Scientist: The target is an Hpt domain-containing protein from Fluviispira, and the binder is a nanobody, numbered sequentially along its chain.

Target: MGKKNSLVLDKDFEEIIPEFLIKRKSDIAMIRKALEEQNFSLIESLGHKLKGTCGSYGFKELSVLGKKIEDAAKIKKEPNILKSIEKIENYIANVDIKFE

Starting design: QVQLQESGGGLVQAGGSLRLSCAASGNISSVNAMGWYRQAPGKEREFVAGISDGFTFYADSVKGRFTISRDNAKNTVYLQMNSLKPEDTAVYYCAAGKSITRPAYWGQGTQVTVSS

Co-folded model of the target and the binder:
């Protein structure tokens, strides 16, 4: 069974975080399209951006997955990119965020 | 411990510009993100801008008018505020933490007043 991911974030971000997560879903859609086109340079760039933006917002697990996408794109390992994409999608669907 | 020292606030006419600075000292390796918040009289504090690992983030109300930057050699973050409006009047606070969404350290604030 999947485990729940819980985060505590500053309440000043309560209205911002939902939009942040929607934008990350859009990033994943762009990575999926780039993979269909075998555009590994774009995937590497998007993976790097995911790593940095997610890490900056305190989403450590998403940041690690962004790094994995970046690294897999450098060596053109499509299965590793897809695996990380699926983990990101599952994380976003299941994350529990508290604002304090 | 991290200490944050703000400067650059003041009184400015609408349409004008100001540049805020925030110098960090102390155990600065314990923080990765720095940013700016503001609080107008009678309003809740709100996020303005943040910077972490070269990535920048802005509240919608300031996008295109404000620019955050960092000088890593000086451990200083800047907020360039252009096209200022009376609604930008507030006390501006520098904040630092491990992420922009979890500030742990705060400056004492600097007043920005935009007159019409």
């Amino acid at each position: 069974m999947g485990k729940k991911n819980s985060l505590v974030l500053d309440k000043d971000f309560e209205e911002i975080i939902p939009e942040f997560l929607i934008k990350r879903k859009s990033d994943i859609a762009m990575i999926r399209k780039a993979l269909e086109e075998q555009n590994f340079s774009l995937i590497e760039s998007l993976g790097h951006k995911l790593k940095g933006t997610c890490g900056s917002y305190g989403f450590k697990e998403l940041s690690v997955l962004g790094k994995k996408i970046e690294d897999a794109a450098k060596i053109k390992k499509e299965p590793n990119i897809l695996k990380s994409i699926e983990k990101i999608e599952n994380y976003i669907a299941n994350v529990d965020i508290k604002f304090e | 411990q991290v200490q944050l020292q703000e400067s650059g606030g003041g009184l400015v006419q609408a349409g004008g510009s100001l540049r805020l600075s925030c110098a960090a000292s102390g155990n600065i390796s314990s923080v990765n993100a720095m940013g700016w918040y503001r609080q107008a009289p009678g309003k809740e504090r709100e996020f303005v801008a943040g910077i972490s690992d070269g990535f920048t983030f802005y509240a919608d109300s300031v996008k295109g008018r404000f620019t955050i930057s960092r000088d890593n050699a000086k451990n200083t973050v800047y907020l360039q505020m252009n096209s200022l409006k009376p609604e930008d009047t507030a006390v501006y606070y520098c904040a630092a933490g491990k992420s922009i969404t979890r500030p742990a350290y705060w400056g004492q604030g600097t007043q920005v007043t935009v007159s019409s």

How does it sit?

Colleague: All the structures and outcomes here are computed, and none comes from an assay. The binder's CDR3 runs alongside target L9 and D10, with I100 and T101 hydrogen bonding through their backbones to target S56 and D10, respectively. In CDR2, F55 covers target G52 and T53, while F57 lies against target T53, S56 and Y57. Framework residues Y37 and F47 meet target F13, and binder R45 forms salt bridges with target D10 and D12.

Scientist: Should I prioritize G54E+K98E when choosing which binders to make?

Colleague: No, predicted binding falls sharply. Neither binder position had a steady target contact, and the mutant has no reliable placement, so contacts don't explain the loss.

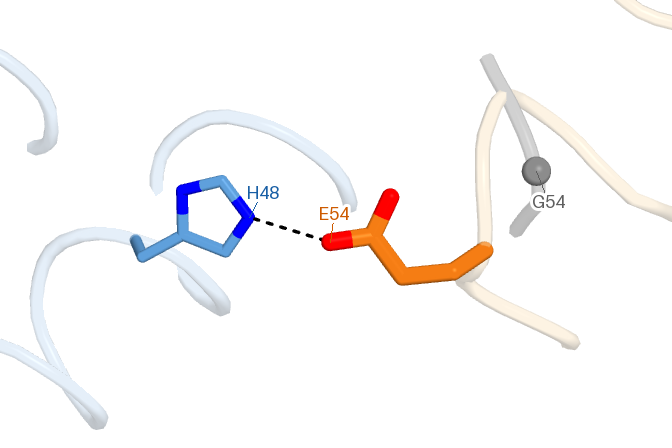
G54E is shown near target H48, with the old side chain gray, the new one orange and target residues blue. Dashes in these pictures mark polar contacts in a single prediction; the description keeps to bonds found in a majority of the models.

Scientist: Does F55L+T101F weaken or strengthen binding?

Colleague: It weakens predicted binding greatly, leaving no dependable pose. Binder T101 nestled among target L9, F13 and Y57 and hydrogen bonded to the backbone of Y57. Phenylalanine lacks its hydroxyl and may crowd the site, while leucine removes the ring over target G52.

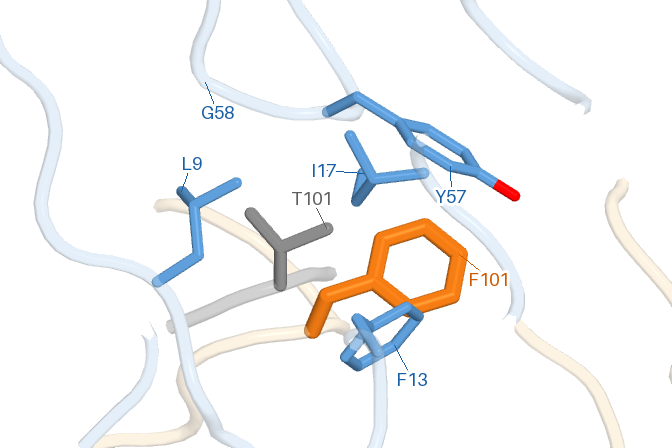
T101F is overlaid on the earlier pose, near target L9, F13 and Y57.

Scientist: Would S52D+F55Y outcompete the incumbent, our best design so far?

Colleague: No, it would plausibly lose, and its predicted placement is uncertain. Binder S52 rested against target S56, where a charge may be awkward. The hydroxyl added at binder position 55 could also be responsible.

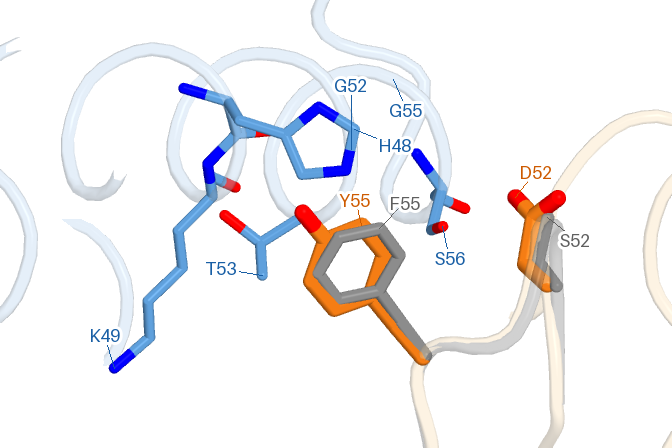
S52D+F55Y is overlaid on the earlier pose, near target G52, T53 and S56.

Scientist: Is S99A+P103A predicted to bind more strongly?

Colleague: Yes, much more strongly, and it becomes the incumbent. Binder position 99 only grazes the target before and after. P103 simply leaned on target D10, whereas A103 makes a backbone hydrogen bond to it, plausibly because alanine has the amide hydrogen that proline lacks. Binder R102 also takes over the D10 salt bridge from R45. That suggests a better seated CDR3, though neither swap is tested alone.

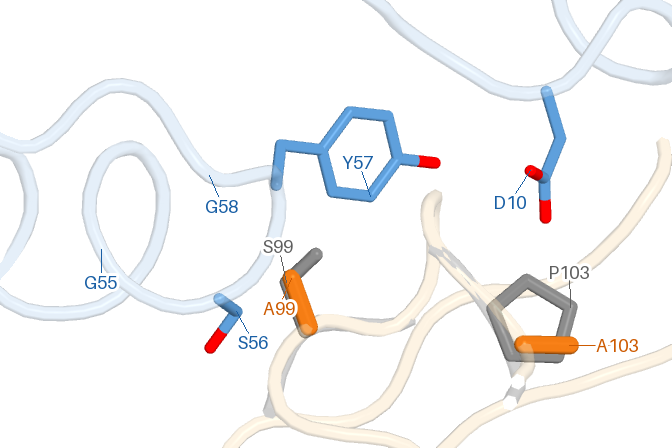
S99A+P103A is shown with target D10, S56, Y57 and G58.

Scientist: Should I prioritize F57L+T101L?

Colleague: No, expected binding drops steeply. Binder L57 keeps target Y57 but trades T53 and S56 for I16. L101 retains threonine's hydrophobic neighbours and still hydrogen bonds to the backbone of target Y57, but loses the backbone pairing with D10. Binder R102 also leaves target V8, so the loop may be displaced.

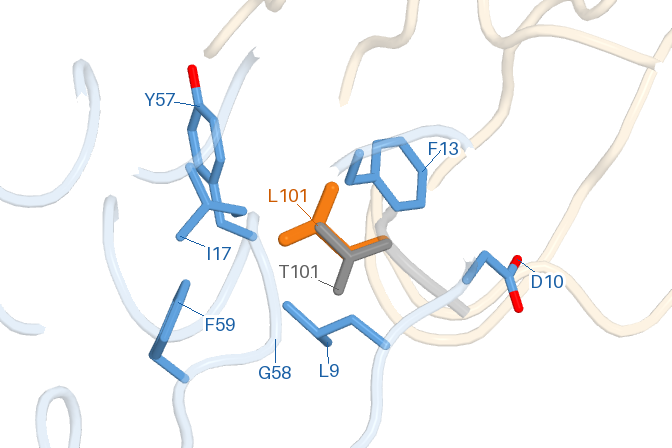
T101L is shown among target L9, D10, F13 and Y57.

Scientist: Does F55T+R102H weaken or strengthen binding?

Colleague: It weakens it severely in the prediction, with no trustworthy pose. Binder R102 lay along target V8 and L9, hydrogen bonded to the V8 backbone and paired with D10. Histidine is shorter and mostly neutral, and threonine offers target G52 and T53 little cover, so either could matter.

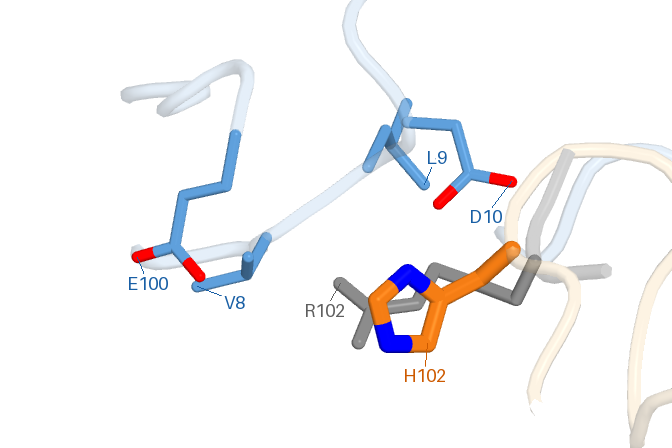
R102H is shown beside target V8, L9 and D10.

Scientist: Would F55W+F57S outcompete the incumbent?

Colleague: Yes, it is predicted to win, so both swaps join S99A+P103A in the new incumbent. Binder W55 keeps target G52 and T53 and extends to H48 and K49. Glycine leaves a helix surface exposed, which may suit a broad, flat ring. Binder S57 gives up target T53 and S56 but adds a hydrogen bond to Y57, while binder S52 loses its backbone bond to target S56. The credit belongs to the pair.

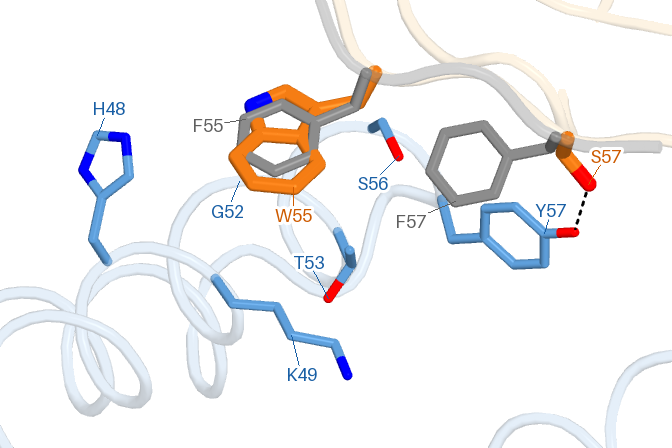
F55W+F57S is shown against target H48, K49, G52, T53 and Y57.

Scientist: Is W55F+I100F predicted to bind more strongly?

Colleague: No, far more weakly. The smaller ring at binder position 55 no longer reaches target H48. F100 keeps isoleucine's contacts with target F13, S56 and Y57, so any cost from its bulk isn't evident in the contacts.

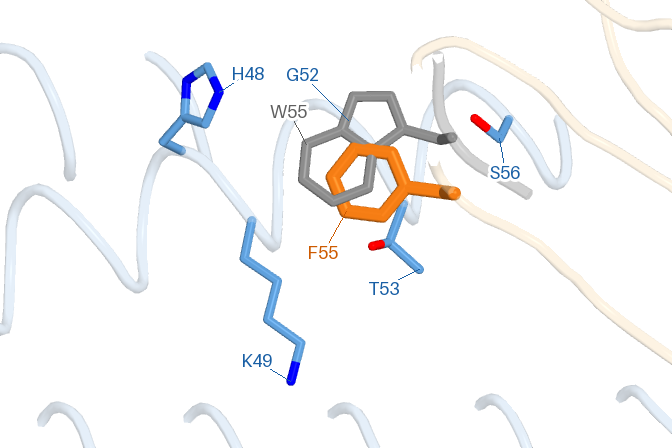
W55F is shown with target H48, K49, G52 and T53.

Scientist: Should I prioritize W55S+S57M?

Colleague: No, modelled binding falls a long way. Binder S55 abandons tryptophan's whole patch and only brushes target S56. M57 reaches target F13 but loses the hydrogen bond to Y57, and binder Y37 comes away from F13. The new hydrophobic contact apparently cannot repay those losses.

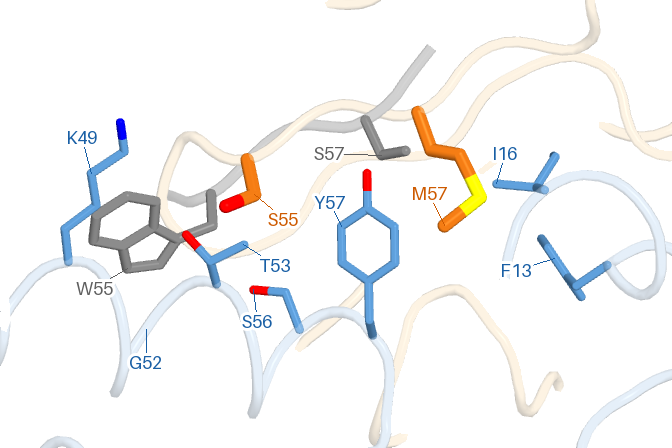
W55S+S57M is shown near target F13, G52, T53, S56 and Y57.

Scientist: Does I100T+R102F weaken or strengthen binding?

Colleague: Predicted binding weakens greatly, and no clear pose emerges. Threonine puts a polar group where binder I100 met the rings of target F13 and Y57, and phenylalanine cannot reproduce arginine's salt bridge with target D10. Both may contribute.

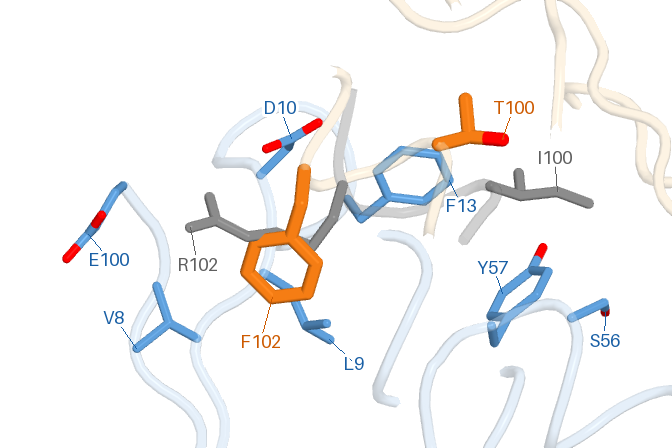
I100T+R102F is overlaid on the earlier pose, near target V8, D10, F13 and Y57.

Scientist: Would S57T+I100V outcompete the incumbent?

Colleague: No, it is expected to lose. Binder T57 still touches target Y57 but, despite its hydroxyl, loses the hydrogen bond. V100 keeps target F13 and the backbone bond to S56, yet no longer fits snugly against S56 and Y57. Even conservative swaps seem to loosen this spot.

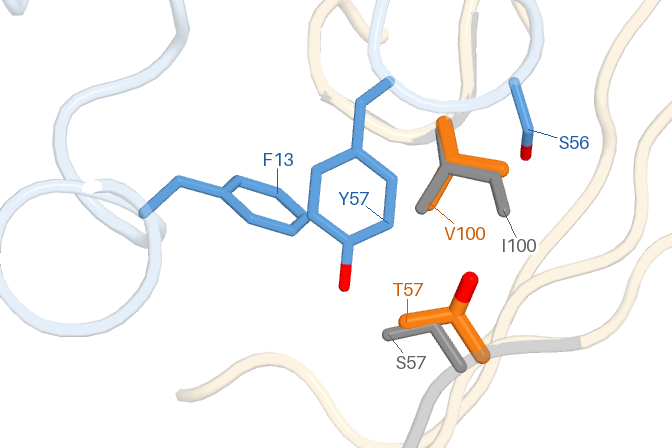
S57T+I100V is shown with target F13, S56 and Y57.

Scientist: Is W55H+T101Y predicted to bind more strongly?

Colleague: No, much more weakly, without a credible placement. Histidine offers less surface to the target's H48 to T53 patch, and tyrosine may be too large for threonine's niche beside target L9 and F13.

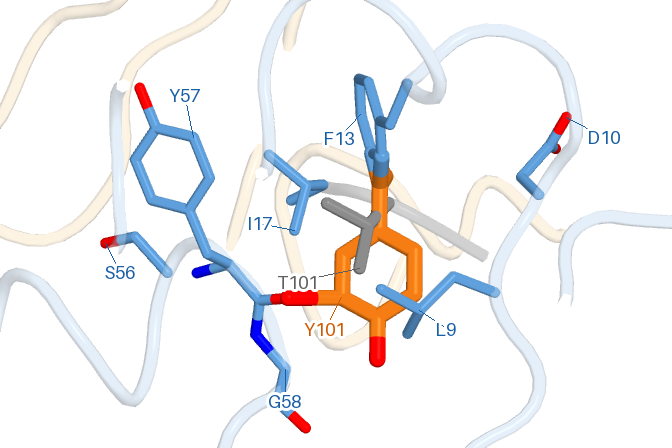
T101Y is shown among target L9, D10, F13 and Y57.

Scientist: Should I prioritize S57I+I100V?

Colleague: No, computed binding falls sharply. V100 sheds the same contacts as before. Binder I57 touches target S56 and Y57 without a hydrogen bond, and binder Y37 loses target F13. This mutant differs from S57T+I100V only at position 57 and falls further, suggesting that isoleucine suits it less than the smaller, polar threonine.

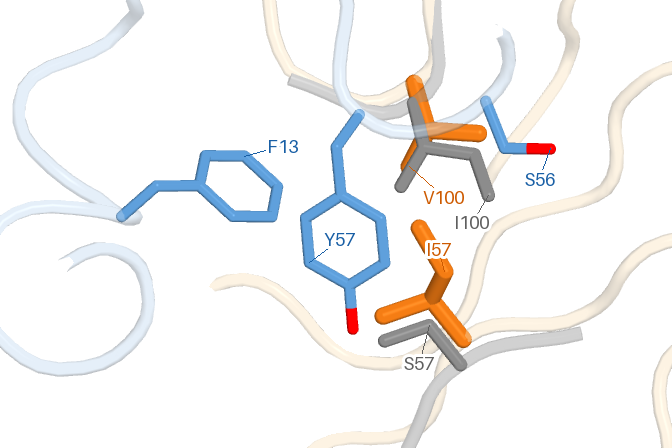
S57I+I100V is shown with target F13, S56 and Y57.

Scientist: Does S30G+S52A weaken or strengthen binding?

Colleague: Neither; predicted binding is about steady, and the incumbent stays. Binder position 30 has no lasting target contact either way, and A52 sits against target S56 as serine did. That hydroxyl looks dispensable.

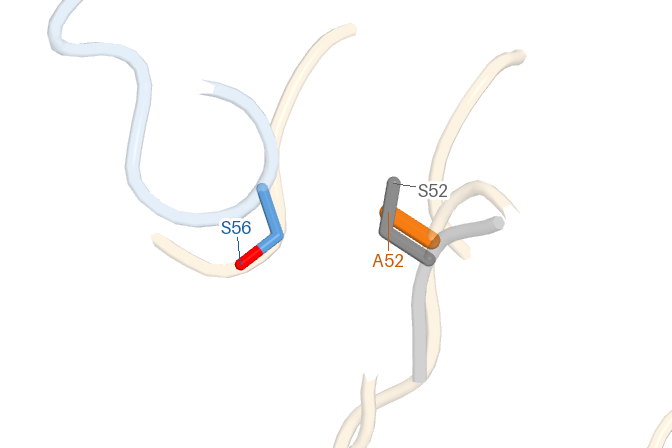
S52A is shown beside target S56.

Scientist: Would A99G+I100H outcompete the incumbent?

Colleague: No, it is predicted to lose badly, with no settled pose. Binder A99 only skimmed the target, but glycine may make the loop floppier. Histidine also brings polarity where I100 met target F13 and Y57.

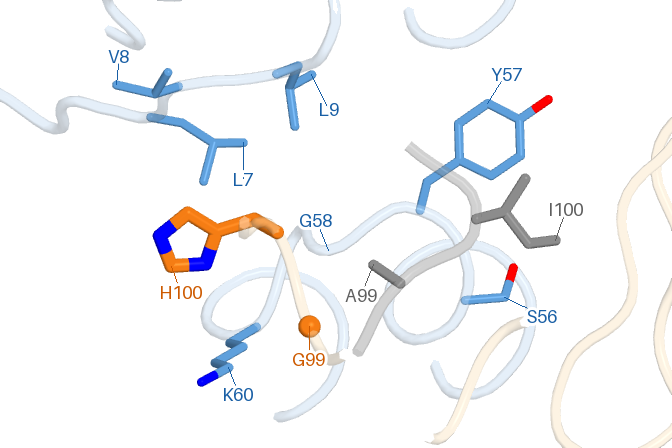
A99G+I100H is overlaid on the earlier pose, near target S56, Y57 and G58.

Scientist: Is S57R+T101D predicted to bind more strongly?

Colleague: No, far more weakly, and its placement is unreliable. Arginine is much longer than the serine that bonded to target Y57. Aspartate would put a negative charge among target L9, F13 and Y57, close to acidic D10, which is probably costly.

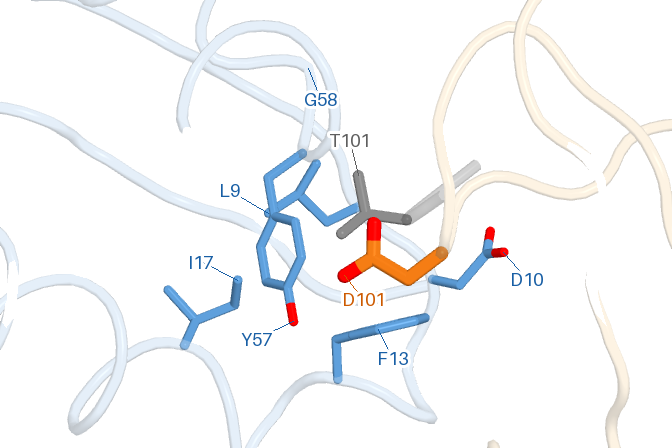
T101D is overlaid on the earlier pose, among target L9, D10, F13 and Y57.

Scientist: Should I prioritize A99V+T101L?

Colleague: No, predicted binding drops heavily, with no convincing pose. Valine adds bulk beside target S56 to G58, and leucine removes the hydroxyl at binder position 101. T101L features in an earlier loss too, though again with another swap.

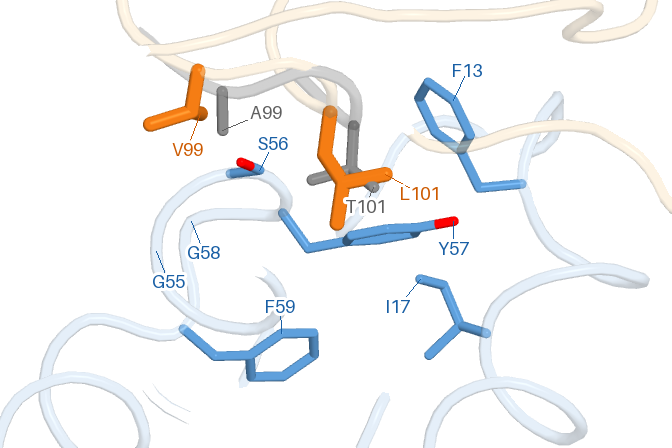
A99V+T101L is shown near target F13, S56, Y57 and G58.

Scientist: Does S52D+A103I weaken or strengthen binding?

Colleague: It weakens it, by the prediction. Binder D52 still meets target S56, and I103 keeps the backbone bond to target D10. Binder R102 even gains a backbone bond to D10. However, binder Y37 loses target F13 and I100 loses target Y57, which may outweigh that gain.

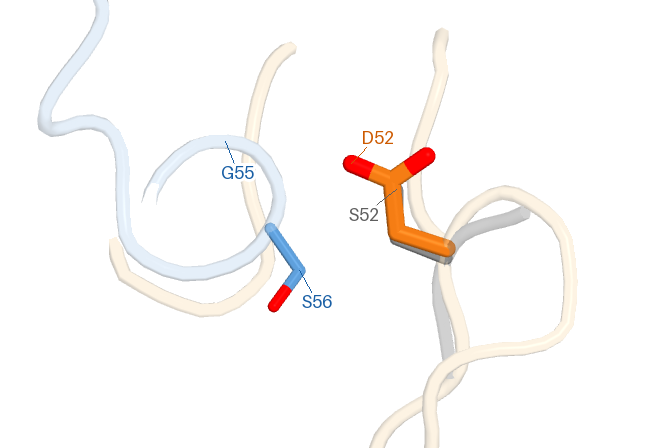
S52D is shown beside target G55 and S56.

Scientist: Would T101Y+R102L outcompete the incumbent?

Colleague: No, it is expected to lose by a wide margin, and it finds no dependable pose. Tyrosine may overfill the space beside target F13, while leucine cannot supply arginine's side-chain bonds to the target's V8 and D10 stretch.

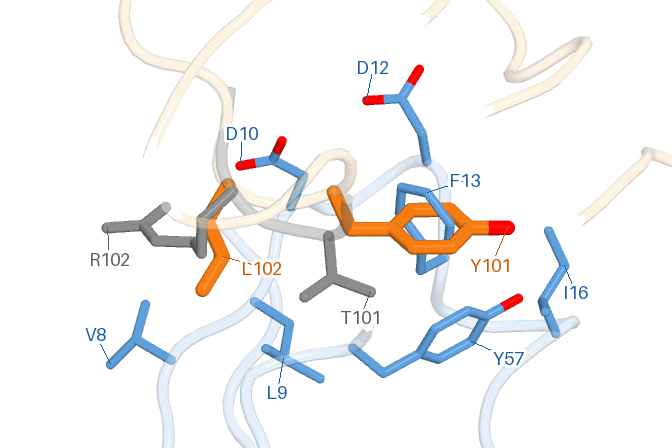
T101Y+R102L is overlaid on the earlier pose, near target V8, L9, D10 and F13.

Scientist: Which design comes out best overall?

Colleague: The one carrying F55W+F57S+S99A+P103A. It is predicted to bind far better than the start, with a confidently modelled interface.

Final design: QVQLQESGGGLVQAGGSLRLSCAASGNISSVNAMGWYRQAPGKEREFVAGISDGWTSYADSVKGRFTISRDNAKNTVYLQMNSLKPEDTAVYYCAAGKAITRAAYWGQGTQVTVSS

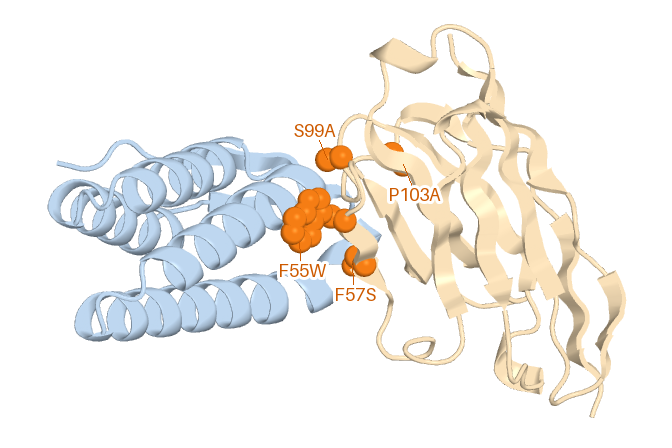
The final complex shows the target in pale blue, the binder in pale orange and the changed side chains as orange spheres.

Scientist: So what does this target want from a binder?

Colleague: The predictions favor a CDR3 fitted closely to the target's V8 to D10 strand and its F13 and Y57 rings. That means hydrophobic isoleucine at binder position 100, small hydroxyl-bearing threonine at 101, arginine at 102 to pair with target D10, and a free backbone amide at 103, with alanine there and at 99.

In CDR2 they favor a broad tryptophan at 55 over target H48, K49, G52 and T53, together with serine at 57 to hydrogen bond to target Y57. Serine or alanine serves at 52. In the framework, binder Y37 and F47 stay against target F13, and R45 pairs with target D12.

They disfavor bulk or charge at 101, replacing I100 or R102, shrinking W55, enlarging S57 and placing aspartate at 52. Since the swaps come in pairs, those preferences for individual positions remain inferences.